# Mutating a nanobody against a Staphylococcus auricularis DUF1798 protein

Target, a DUF1798 domain-containing protein from Staphylococcus auricularis: MIETLDQLLALLTTMSQTYERAKKEGDFDFFEVVQPFAEKVDQTLDQFKTFNKEVVRLPYMNQTKFDLLIENMKALSVECHFQRTSRKLFTEKLKATHYDLNYIKRNEL

Starting nanobody (VHH): QVQLQESGGGLVQAGGSLRLSCAASGSIISLNVVGWYRQAPGKQREFVAISAVGQTIYAGSVKGRFTISRDNAKNTVYLQMNSLEPEDTAVYYCNVAKFIDQYWGQGTQVTVSA

In silico complex, binder last:
Amino acid sequence: MIETLDQLLALLTTMSQTYERAKKEGDFDFFEVVQPFAEKVDQTLDQFKTFNKEVVRLPYMNQTKFDLLIENMKALSVECHFQRTSRKLFTEKLKATHYDLNYIKRNEL
Amino acid sequence: QVQLQESGGGLVQAGGSLRLSCAASGSIISLNVVGWYRQAPGKQREFVAISAVGQTIYAGSVKGRFTISRDNAKNTVYLQMNSLEPEDTAVYYCNVAKFIDQYWGQGTQVTVSA
């Protein structure tokens, strides 16, 4: 689980930097850039889903929060590539996802 | 805190090669995004290369000529620059991003003469 969490955290940093480049330089090509990246995130999230039972047993976690974390990570993986994505909404989702992943990692030990 | 120091810049003739190095005083951990940016006189700083877990992206103008790499054991990021052109003349900056935080080096001058 730690290795998968570390991969998700690294992907989240990539999303943050991708968004700053989209804001400065414009949208990324969907088929050459967005789709392959989103597929990589989806594959990593599929690995993370195998820990569903362990995660939902943690204090302040439940199935709804786990599902939302997955949904938010998927949304971020696409949204980060577009200049039209709201900075406020993107940043809020990014920080919430980052907080949740670190909470899970800290408690997995 | 991450502190970054670039080196390896200098004067080179067109068609030549240079290797830039960026030594970090803190850990460049495998989770961080590392990159190189450049700023030519009178222009805005522009993206050159980014290396992240599972993804490496180059600016179109340098793709096939430049290679970003890292050595986590030496806590160092590299930019191998081949087939240099006068248009590559700029101050080159090392960048490390951890989540939303960014750390920048002081820059190293690269000058490519015709």
């Amino acid at each position: 689980m730690i290795e998968t969490l570390d991969q998700l955290l690294a992907l989240l940093t990539t999303m943050s930097q991708t968004y700053e480049r989209a804001k400065k330089e414009g949208d990324f090509d969907f088929f050459e850039v967005v789709q392959p990246f989103a597929e990589k995130v989806d594959q990593t999230l599929d690995q993370f889903k195998t820990f569903n039972k362990e995660v939902v047993r943690l204090p302040y976690m439940n199935q709804t929060k786990f599902d939302l974390l997955i949904e938010n990570m998927k949304a971020l993986s696409v949204e980060c590539h577009f200049q039209r994505t709201s900075r406020k909404l993107f940043t809020e989702k990014l920080k919430a996802t980052h907080y949740d992943l670190n909470y899970i990692k800290r408690n997995e030990l | 805190q991450v502190q970054l120091q670039e080196s390896g810049g200098g004067l080179v003739q067109a068609g030549g090669s240079l290797r830039l190095s960026c030594a970090a005083s803190g850990s460049i951990i495998s989770l961080n995004v590392v990159g190189w940016y450049r700023q030519a006189p009178g222009k805005q700083r522009e993206f050159v290369a980014i290396s992240a877990v599972g993804q490496t992206i180059y600016a179109g103008s340098v793709k096939g000529r430049f290679t970003i790499s890292r050595d986590n054991a030496k806590n160092t990021v590299y930019l191998q620059m081949n087939s240099l052109e006068p248009e590559d003349t700029a101050v080159y900056y090392c960048n490390v991003a951890k989540f939303i935080d960014q750390y920048w080096g002081q820059g190293t001058q690269v000058t490519v003469s015709a």

The site was largely helical. The nanobody's CDR1 lay against target D6, T13 and Q17, and its CDR2 against target A10, T14 and F37. In CDR3, F99 packed against target L94, K95 and H98, while its backbone hydrogen-bonded to target T13 and S16.

All structures and outcomes here are a structural model's predictions, plausible but not verified by measurement. Numbering is sequential along each chain, with no antibody scheme. Mutations are always in the nanobody, and each mutant was built on and compared with the current lead, initially the starting design.

## I57R+F99L

For I57R+F99L, the predicted effect was strongly negative. I57 in CDR2 had only grazed target R21, whereas F99 had been well embedded in the interface. The mutant could not be placed reliably. Losing the aromatic ring was a plausible cause, though an arginine near target R21 may also have been repelled.

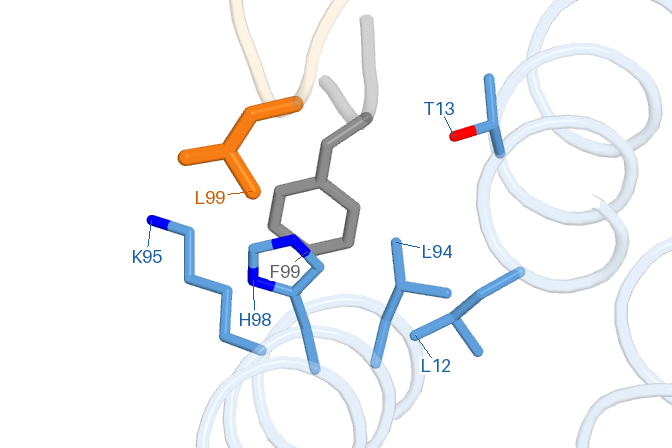
F99L laid onto the earlier pose by target L94, K95 and H98, with the old side chain gray, the new one orange and target residues blue. Each close-up shows one of several predicted models, with close polar atoms joined by dashes; the text follows the consensus of the predictions, so the two can differ.

## I57V+F99R

I57V+F99R was much less likely to bind, by the model, and had no dependable pose. Valine merely shortened a peripheral side chain, so suspicion fell on R99, which would bring a flexible, charged group toward target L94 and K95.

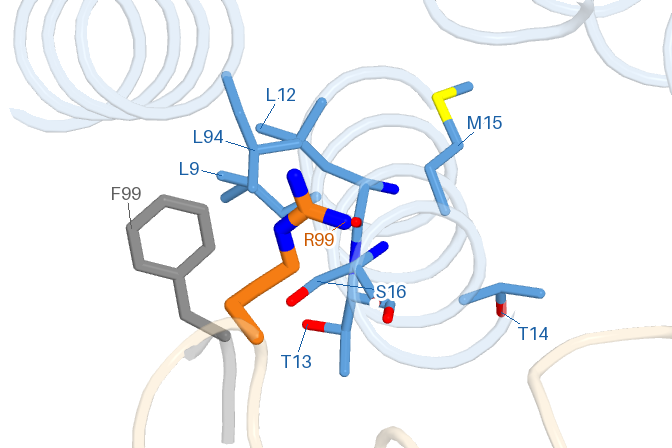
F99R laid onto the earlier pose, near target L12, T13, S16 and L94.

## I57L+F99L

I57L+F99L gave a predicted loss, again without a trustworthy pose. With position 57 kept hydrophobic and the same size, this suggested that leucine could not replace the flat ring of F99. The starting design remained the current lead.

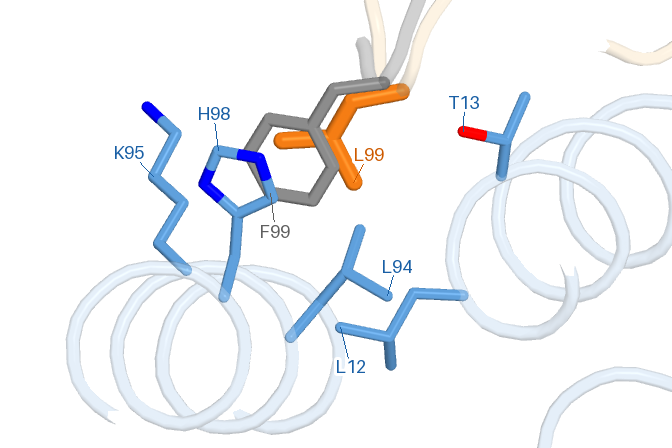
F99L beside target L12, T13, L94, K95 and H98.

## L31S+K98D

With L31S+K98D, the modelled interface improved greatly. In CDR1, L31 had packed against target D6, while the smaller serine sat against target A10. In CDR3, K98 had only brushed target T13, while D98 hydrogen-bonded through its backbone to target Q17.

Nanobody I50, Q55 and I57 gained packing against target R21, T14 and F28 respectively, although F99 lost its bond to T13 and its contact with K95. A smaller residue 31 may have allowed a closer approach, but the charge reversal could also have mattered. Both mutations went into the current lead.

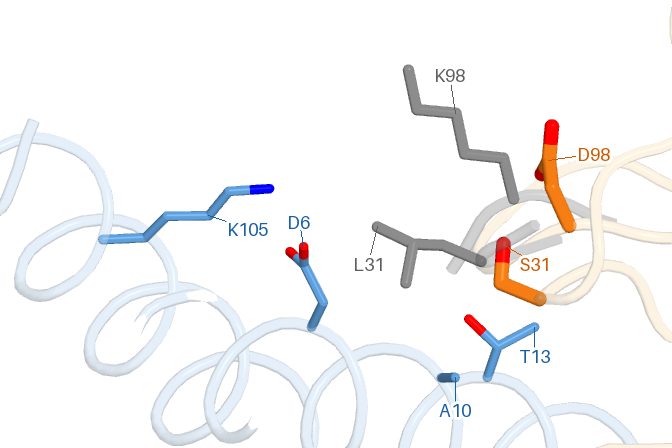
L31S and K98D with target D6, A10, T13 and K105.

## A52S+Q55Y+F99I

A52S+Q55Y+F99I was expected to hurt badly. In CDR2, A52 and Q55 had packed against target T14, with Q55 also touching F37 and hydrogen-bonding to T18 and H81. F99 had lain among target L12, S16, L94 and H98. No reliable pose emerged. Branched isoleucine may have fitted the ring's space poorly, but the CDR2 changes could not be cleared on this mutant alone.

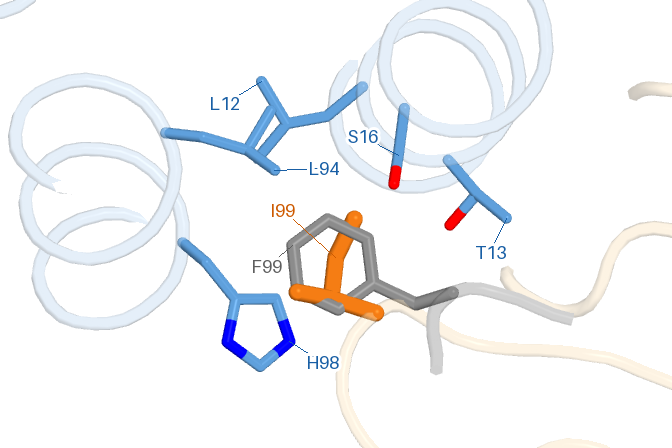
F99I among target L12, T13, S16, L94 and H98.

## A52S+V53G+Q55Y

A52S+V53G+Q55Y produced a predicted gain, and the pose shifted. Where A52 had simply packed, serine hydrogen-bonded to target T14 and the backbone of A10. Y55 traded the glutamine's hydrogen bonds for packing against target P36, F37 and K40, a surface suited to an aromatic ring. G53 gave up the valine's packing on target A10 and L11 and its backbone bond to T14, perhaps making room for its neighbours. Nanobody S30 and S31 now rested on target D6.

All three mutations joined the current lead. Since A52S and Q55Y were tolerated here, F99I looked the likelier problem in the previous mutant, though position 53 differed too.

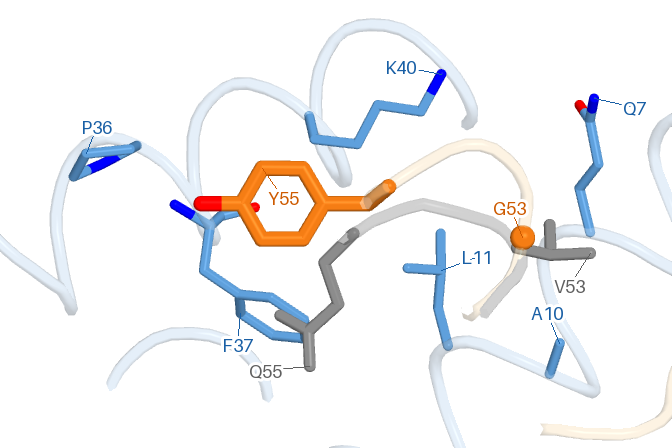
Q55Y and V53G by target A10, L11, P36, F37 and K40, with the old binder laid onto the new pose.

## S30N+I50D

The modelled interface deteriorated sharply with S30N+I50D. N30 packed against target D6 as serine had. D50, like the isoleucine before it, barely reached target T14, and it formed no salt bridge with nearby target R21. Meanwhile S52 lost its hydrogen bonds. An unpaired charge at the base of CDR2 may have unsettled that loop.

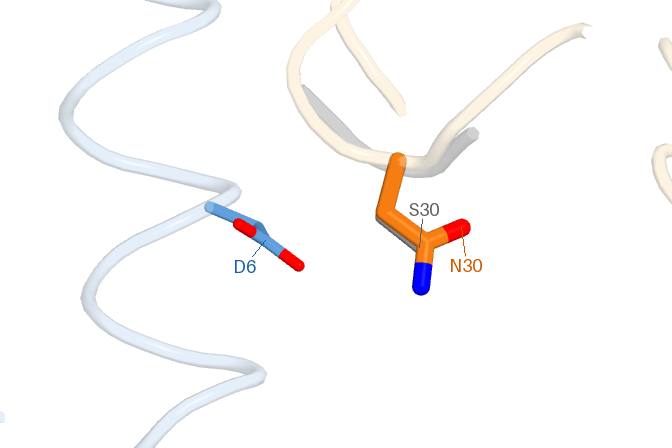
S30N next to target D6.

## S52T+G53Y

S52T+G53Y brought a large predicted loss and no credible pose. S52 had bonded to target A10 and T14, with G53 skimming Q7, A10, L11 and K40. Threonine kept a hydroxyl but added a methyl, and tyrosine added a whole ring, so crowding against the helix was a reasonable inference.

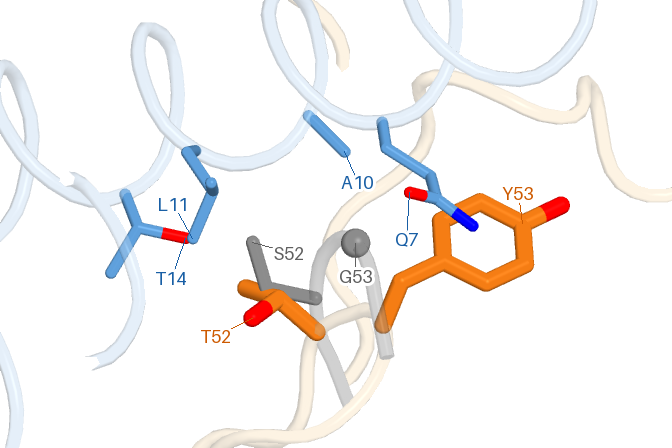
S52T and G53Y facing target Q7, A10, L11 and T14.

## I28S+V34G+I100L

I28S+V34G+I100L was expected to help. Positions 28 and 34 in CDR1 had no stable target contact before or after, and L100 in CDR3 gained only a light touch on target S16 and K95.

The clearer changes came in their neighbours. S30 now hydrogen-bonded to target D6, S31 made a backbone-to-backbone hydrogen bond with target A10, and F99 packed against target K95 while leaving L12. The mutations may have let the loops settle differently, though none could be credited individually. This mutant became the current lead.

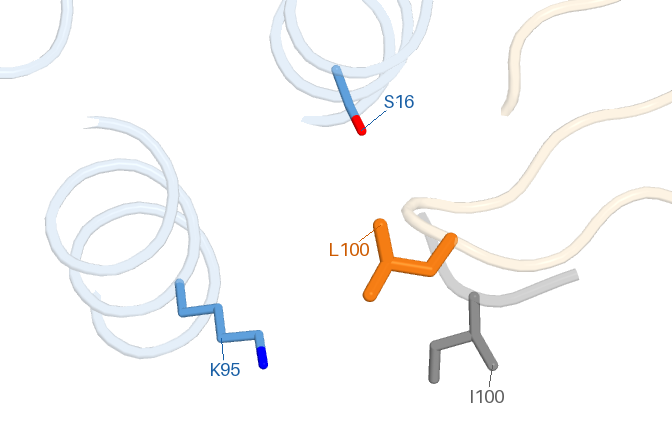
I100L near target S16 and K95.

## S31A+G53L+F99W

By the model, S31A+G53L+F99W was far less likely to bind. S31 had packed against target D6 and L9 and bonded to A10, but alanine held no lasting contact. L53 pressed on target D6, Q7 and A10, while S30 lost its bond to D6 and Y55 left target P36.

W99 kept the phenylalanine's contacts and added target L12. The trouble therefore seemed to lie around CDR1 and CDR2, although tryptophan was not shown to be harmless.

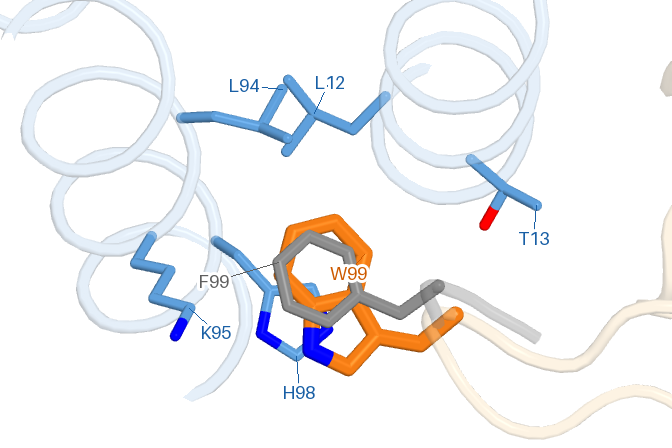
F99W with target L12, T13, L94, K95 and H98.

## S31W+Q102Y

The predicted effect of S31W+Q102Y was heavily negative. W31 kept none of the serine's contacts, and Y102 in CDR3 lost the glutamine's faint touch on target Q17. Nanobody N32 picked up target A10 and T13, but the S30 bond to D6 disappeared. Tryptophan was probably too large for the serine's place against the helix.

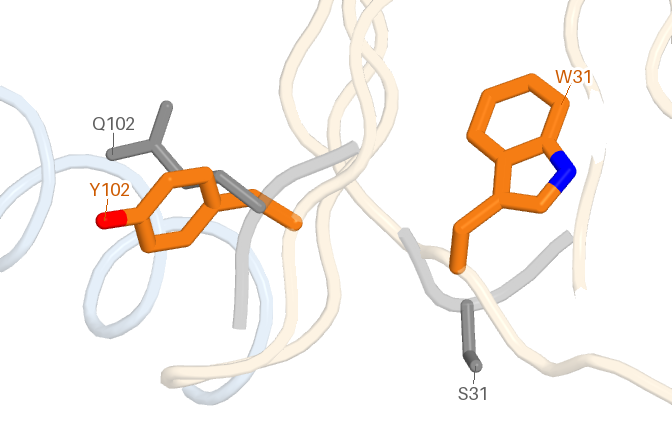
S31W and Q102Y, with the old binder laid onto the new pose and no target residue near enough to draw.

## S31Y+S52N

S31Y+S52N led to a steep predicted loss. Y31 still touched target D6 but lost L9 and the backbone bond to A10. N52 packed against target A10 without the serine's hydrogen bonds, and S30 no longer bonded to D6. Both replacements were polar, which suggested that size and geometry mattered as well as the ability to hydrogen-bond.

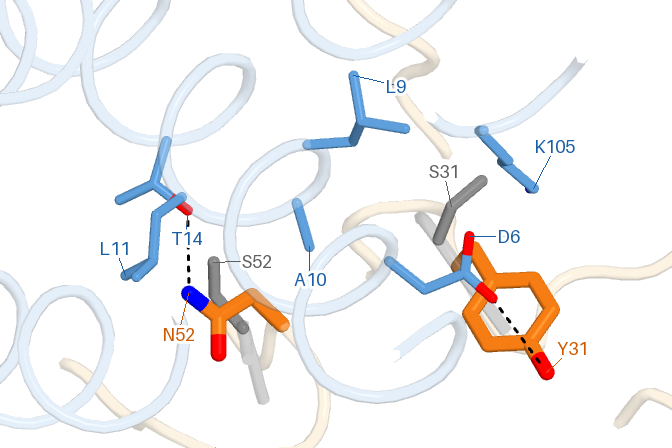
S31Y and S52N alongside target D6, L9, A10 and T14.

## S30D+S31F

With S30D+S31F, the modelled interface deteriorated. Both serines had engaged target D6, and neither replacement kept a stable contact. Aspartate would be expected to repel D6, and phenylalanine again put bulk at position 31. New contacts from nanobody N32 to target A10 and T13 did not compensate.

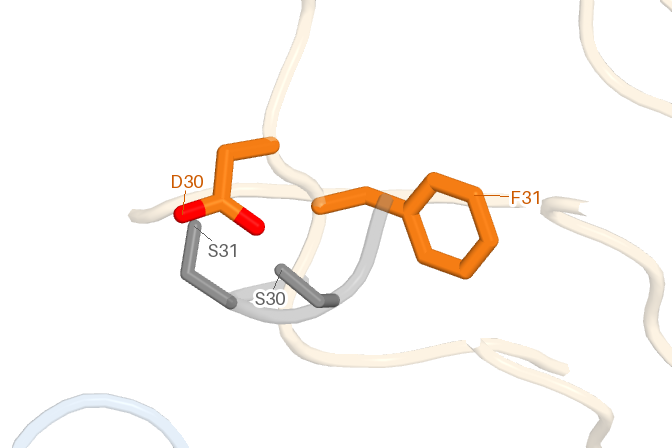
S31F and S30D, with the old binder laid onto the new pose and no target residue within drawing range.

## G53R+Y55P+F99A

G53R+Y55P+F99A was expected to hurt severely, and its pose was unresolved. It removed the Y55 ring from target P36, F37 and K40 and the F99 ring from target L94, K95 and H98. It also put a long, charged side chain where glycine had been. Any of these could have been enough.

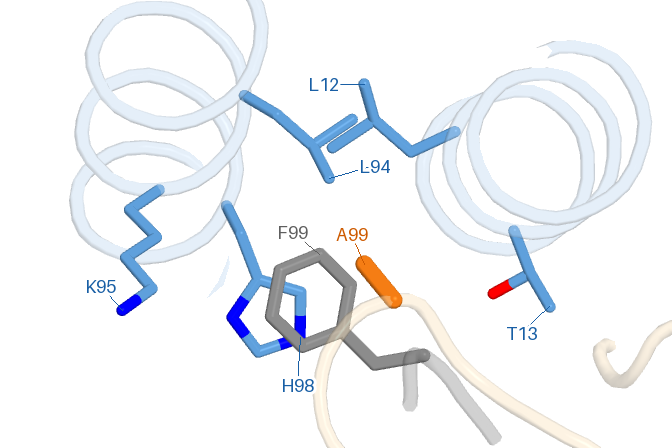
F99A opposite target L12, T13, L94, K95 and H98.

## N32S+G53L+Y55N

For N32S+G53L+Y55N, the predicted loss was large. S32 in CDR1 lost the asparagine's slight contact with target A10, and N55 only skimmed target L11, T14, F37 and K40. Unlike glycine, L53 packed against target D6, while S30 and S31 lost their hold on that residue. The leucine may have displaced CDR1 just as the tyrosine's packing was removed.

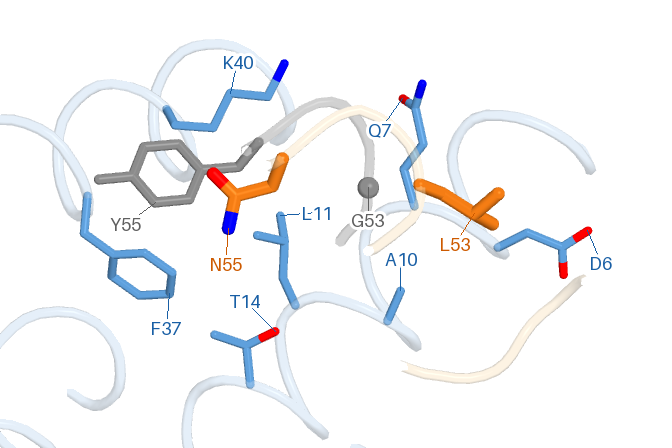
Y55N and G53L around target D6, A10, L11, F37 and K40.

## S31L+G53V

Restoring two original residues with S31L+G53V made binding much less likely in the model. L31 touched target D6 but lost the serine's contacts with L9 and A10. V53 packed against target Q7 and A10, yet the hydrogen bonds of S30 and S52 vanished. This supported the inference that small residues let both loops lie close to the helix.

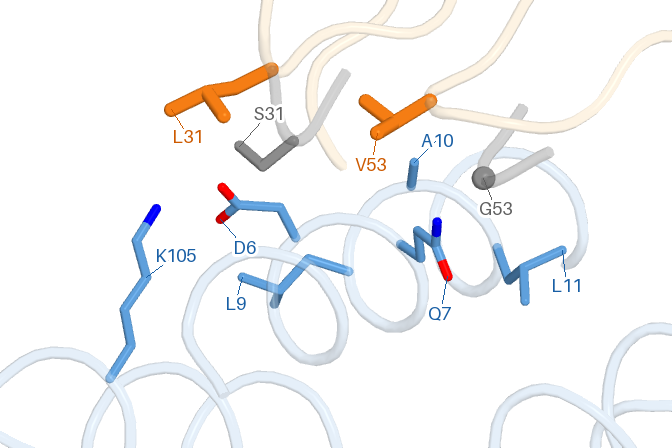
S31L and G53V beside target D6, Q7, L9, A10 and L11.

## S52I+G54N+F99N

S52I+G54N+F99N had a strongly negative predicted effect, leaving no convincing pose. Isoleucine removed the hydroxyl suited to target A10 and T14, and N99 offered a small amide where a ring had covered target L94. G54 in CDR2 had only brushed target K40, so the part played by N54 was unclear.

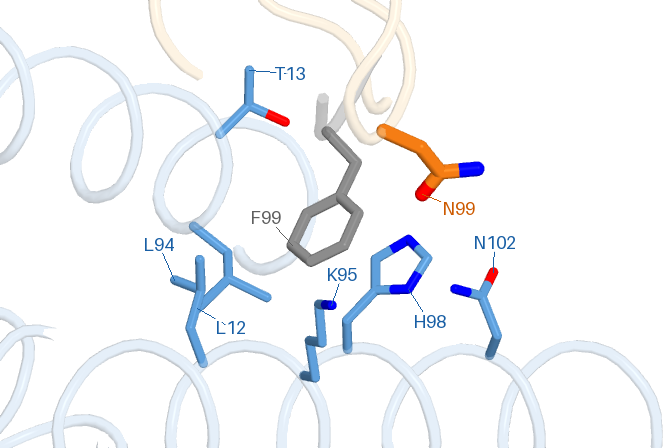
F99N laid onto the earlier pose, near target T13, L94, K95 and H98.

## G53L+Y55V

G53L+Y55V was expected to do considerable harm, and the model found no settled pose. Leucine again added bulk where glycine had skimmed target A10 and L11, while valine was probably too short to span target P36, F37 and K40. Keeping F99 was not enough to hold the pose.

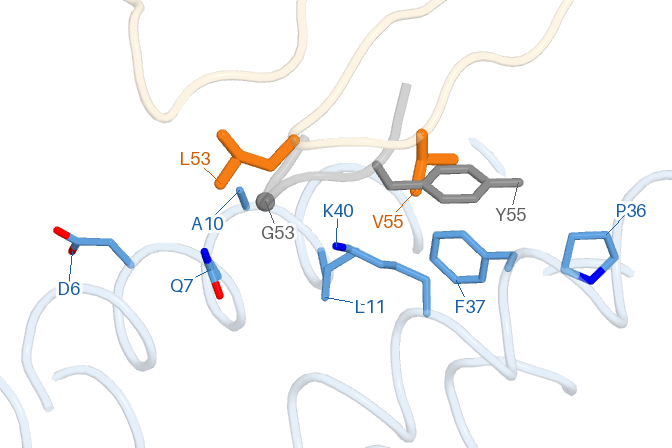
Y55V and G53L with target Q7, A10, P36, F37 and K40.

## N32D+A97R

N32D+A97R caused a major predicted loss. D32 grazed target A10 as asparagine had. In CDR3, A97 had only lightly touched target T13 and Q17, whereas arginine packed against Q17 and formed a salt bridge with target E20. These contacts looked favorable and did not explain the outcome.

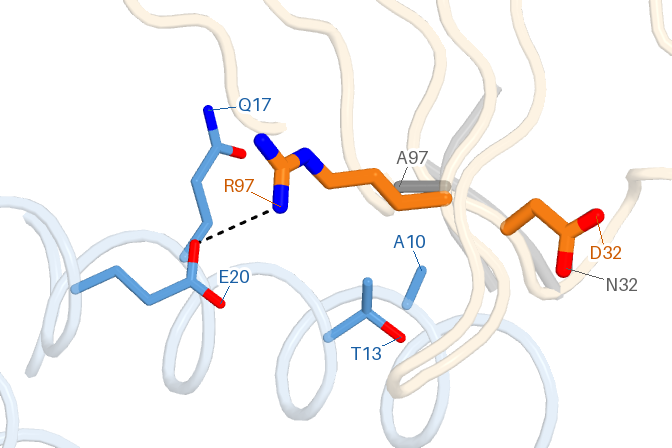
A97R and N32D with target A10, T13, Q17 and E20.

## The final design

The best design overall carried I28S+L31S+V34G+A52S+V53G+Q55Y+K98D+I100L. It showed a large predicted gain over the start, with a confidently modelled interface.

Final nanobody: QVQLQESGGGLVQAGGSLRLSCAASGSSISSNVGGWYRQAPGKQREFVAISSGGYTIYAGSVKGRFTISRDNAKNTVYLQMNSLEPEDTAVYYCNVADFLDQYWGQGTQVTVSA

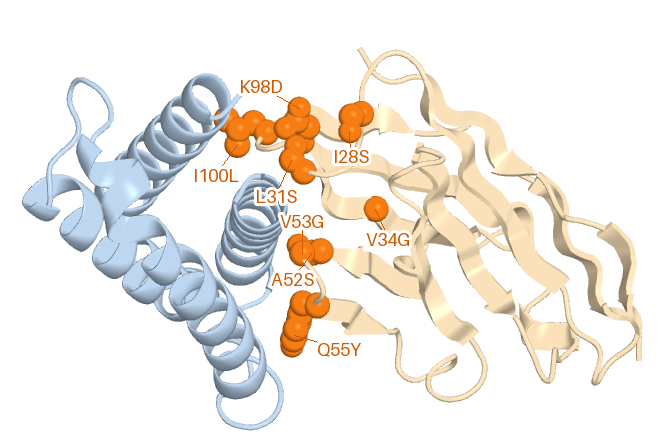
The whole final complex, with the target pale blue, the nanobody pale orange and side chains differing from the start as orange spheres.

## What this target wants from a binder

The predictions favored small residues along the target helix from D6 to T14. Nanobody S30 hydrogen-bonded to D6, S31 lay against D6 and L9 with its backbone bonded to A10, and S52 bonded to A10 and T14. V33 packed against A10 and T13, and glycine at 53 appeared to leave the necessary room.

On either side, they favored aromatic rings: nanobody Y55 against target P36, F37 and K40, and F99 against target L94, K95 and H98, with its backbone bonded to T13. Every non-aromatic replacement at 99 came with the loss of a reliable pose.

They argued against anything larger than serine at nanobody positions 31 and 52, against added bulk at 53, and more tentatively against aspartate at 30 or 50. Because mutations always came in groups, these preferences remain inferences. Extra contacts alone were a poor guide, since neither the salt bridge to target E20 nor the recurring packing of nanobody F47 on target R21 came with a predicted gain.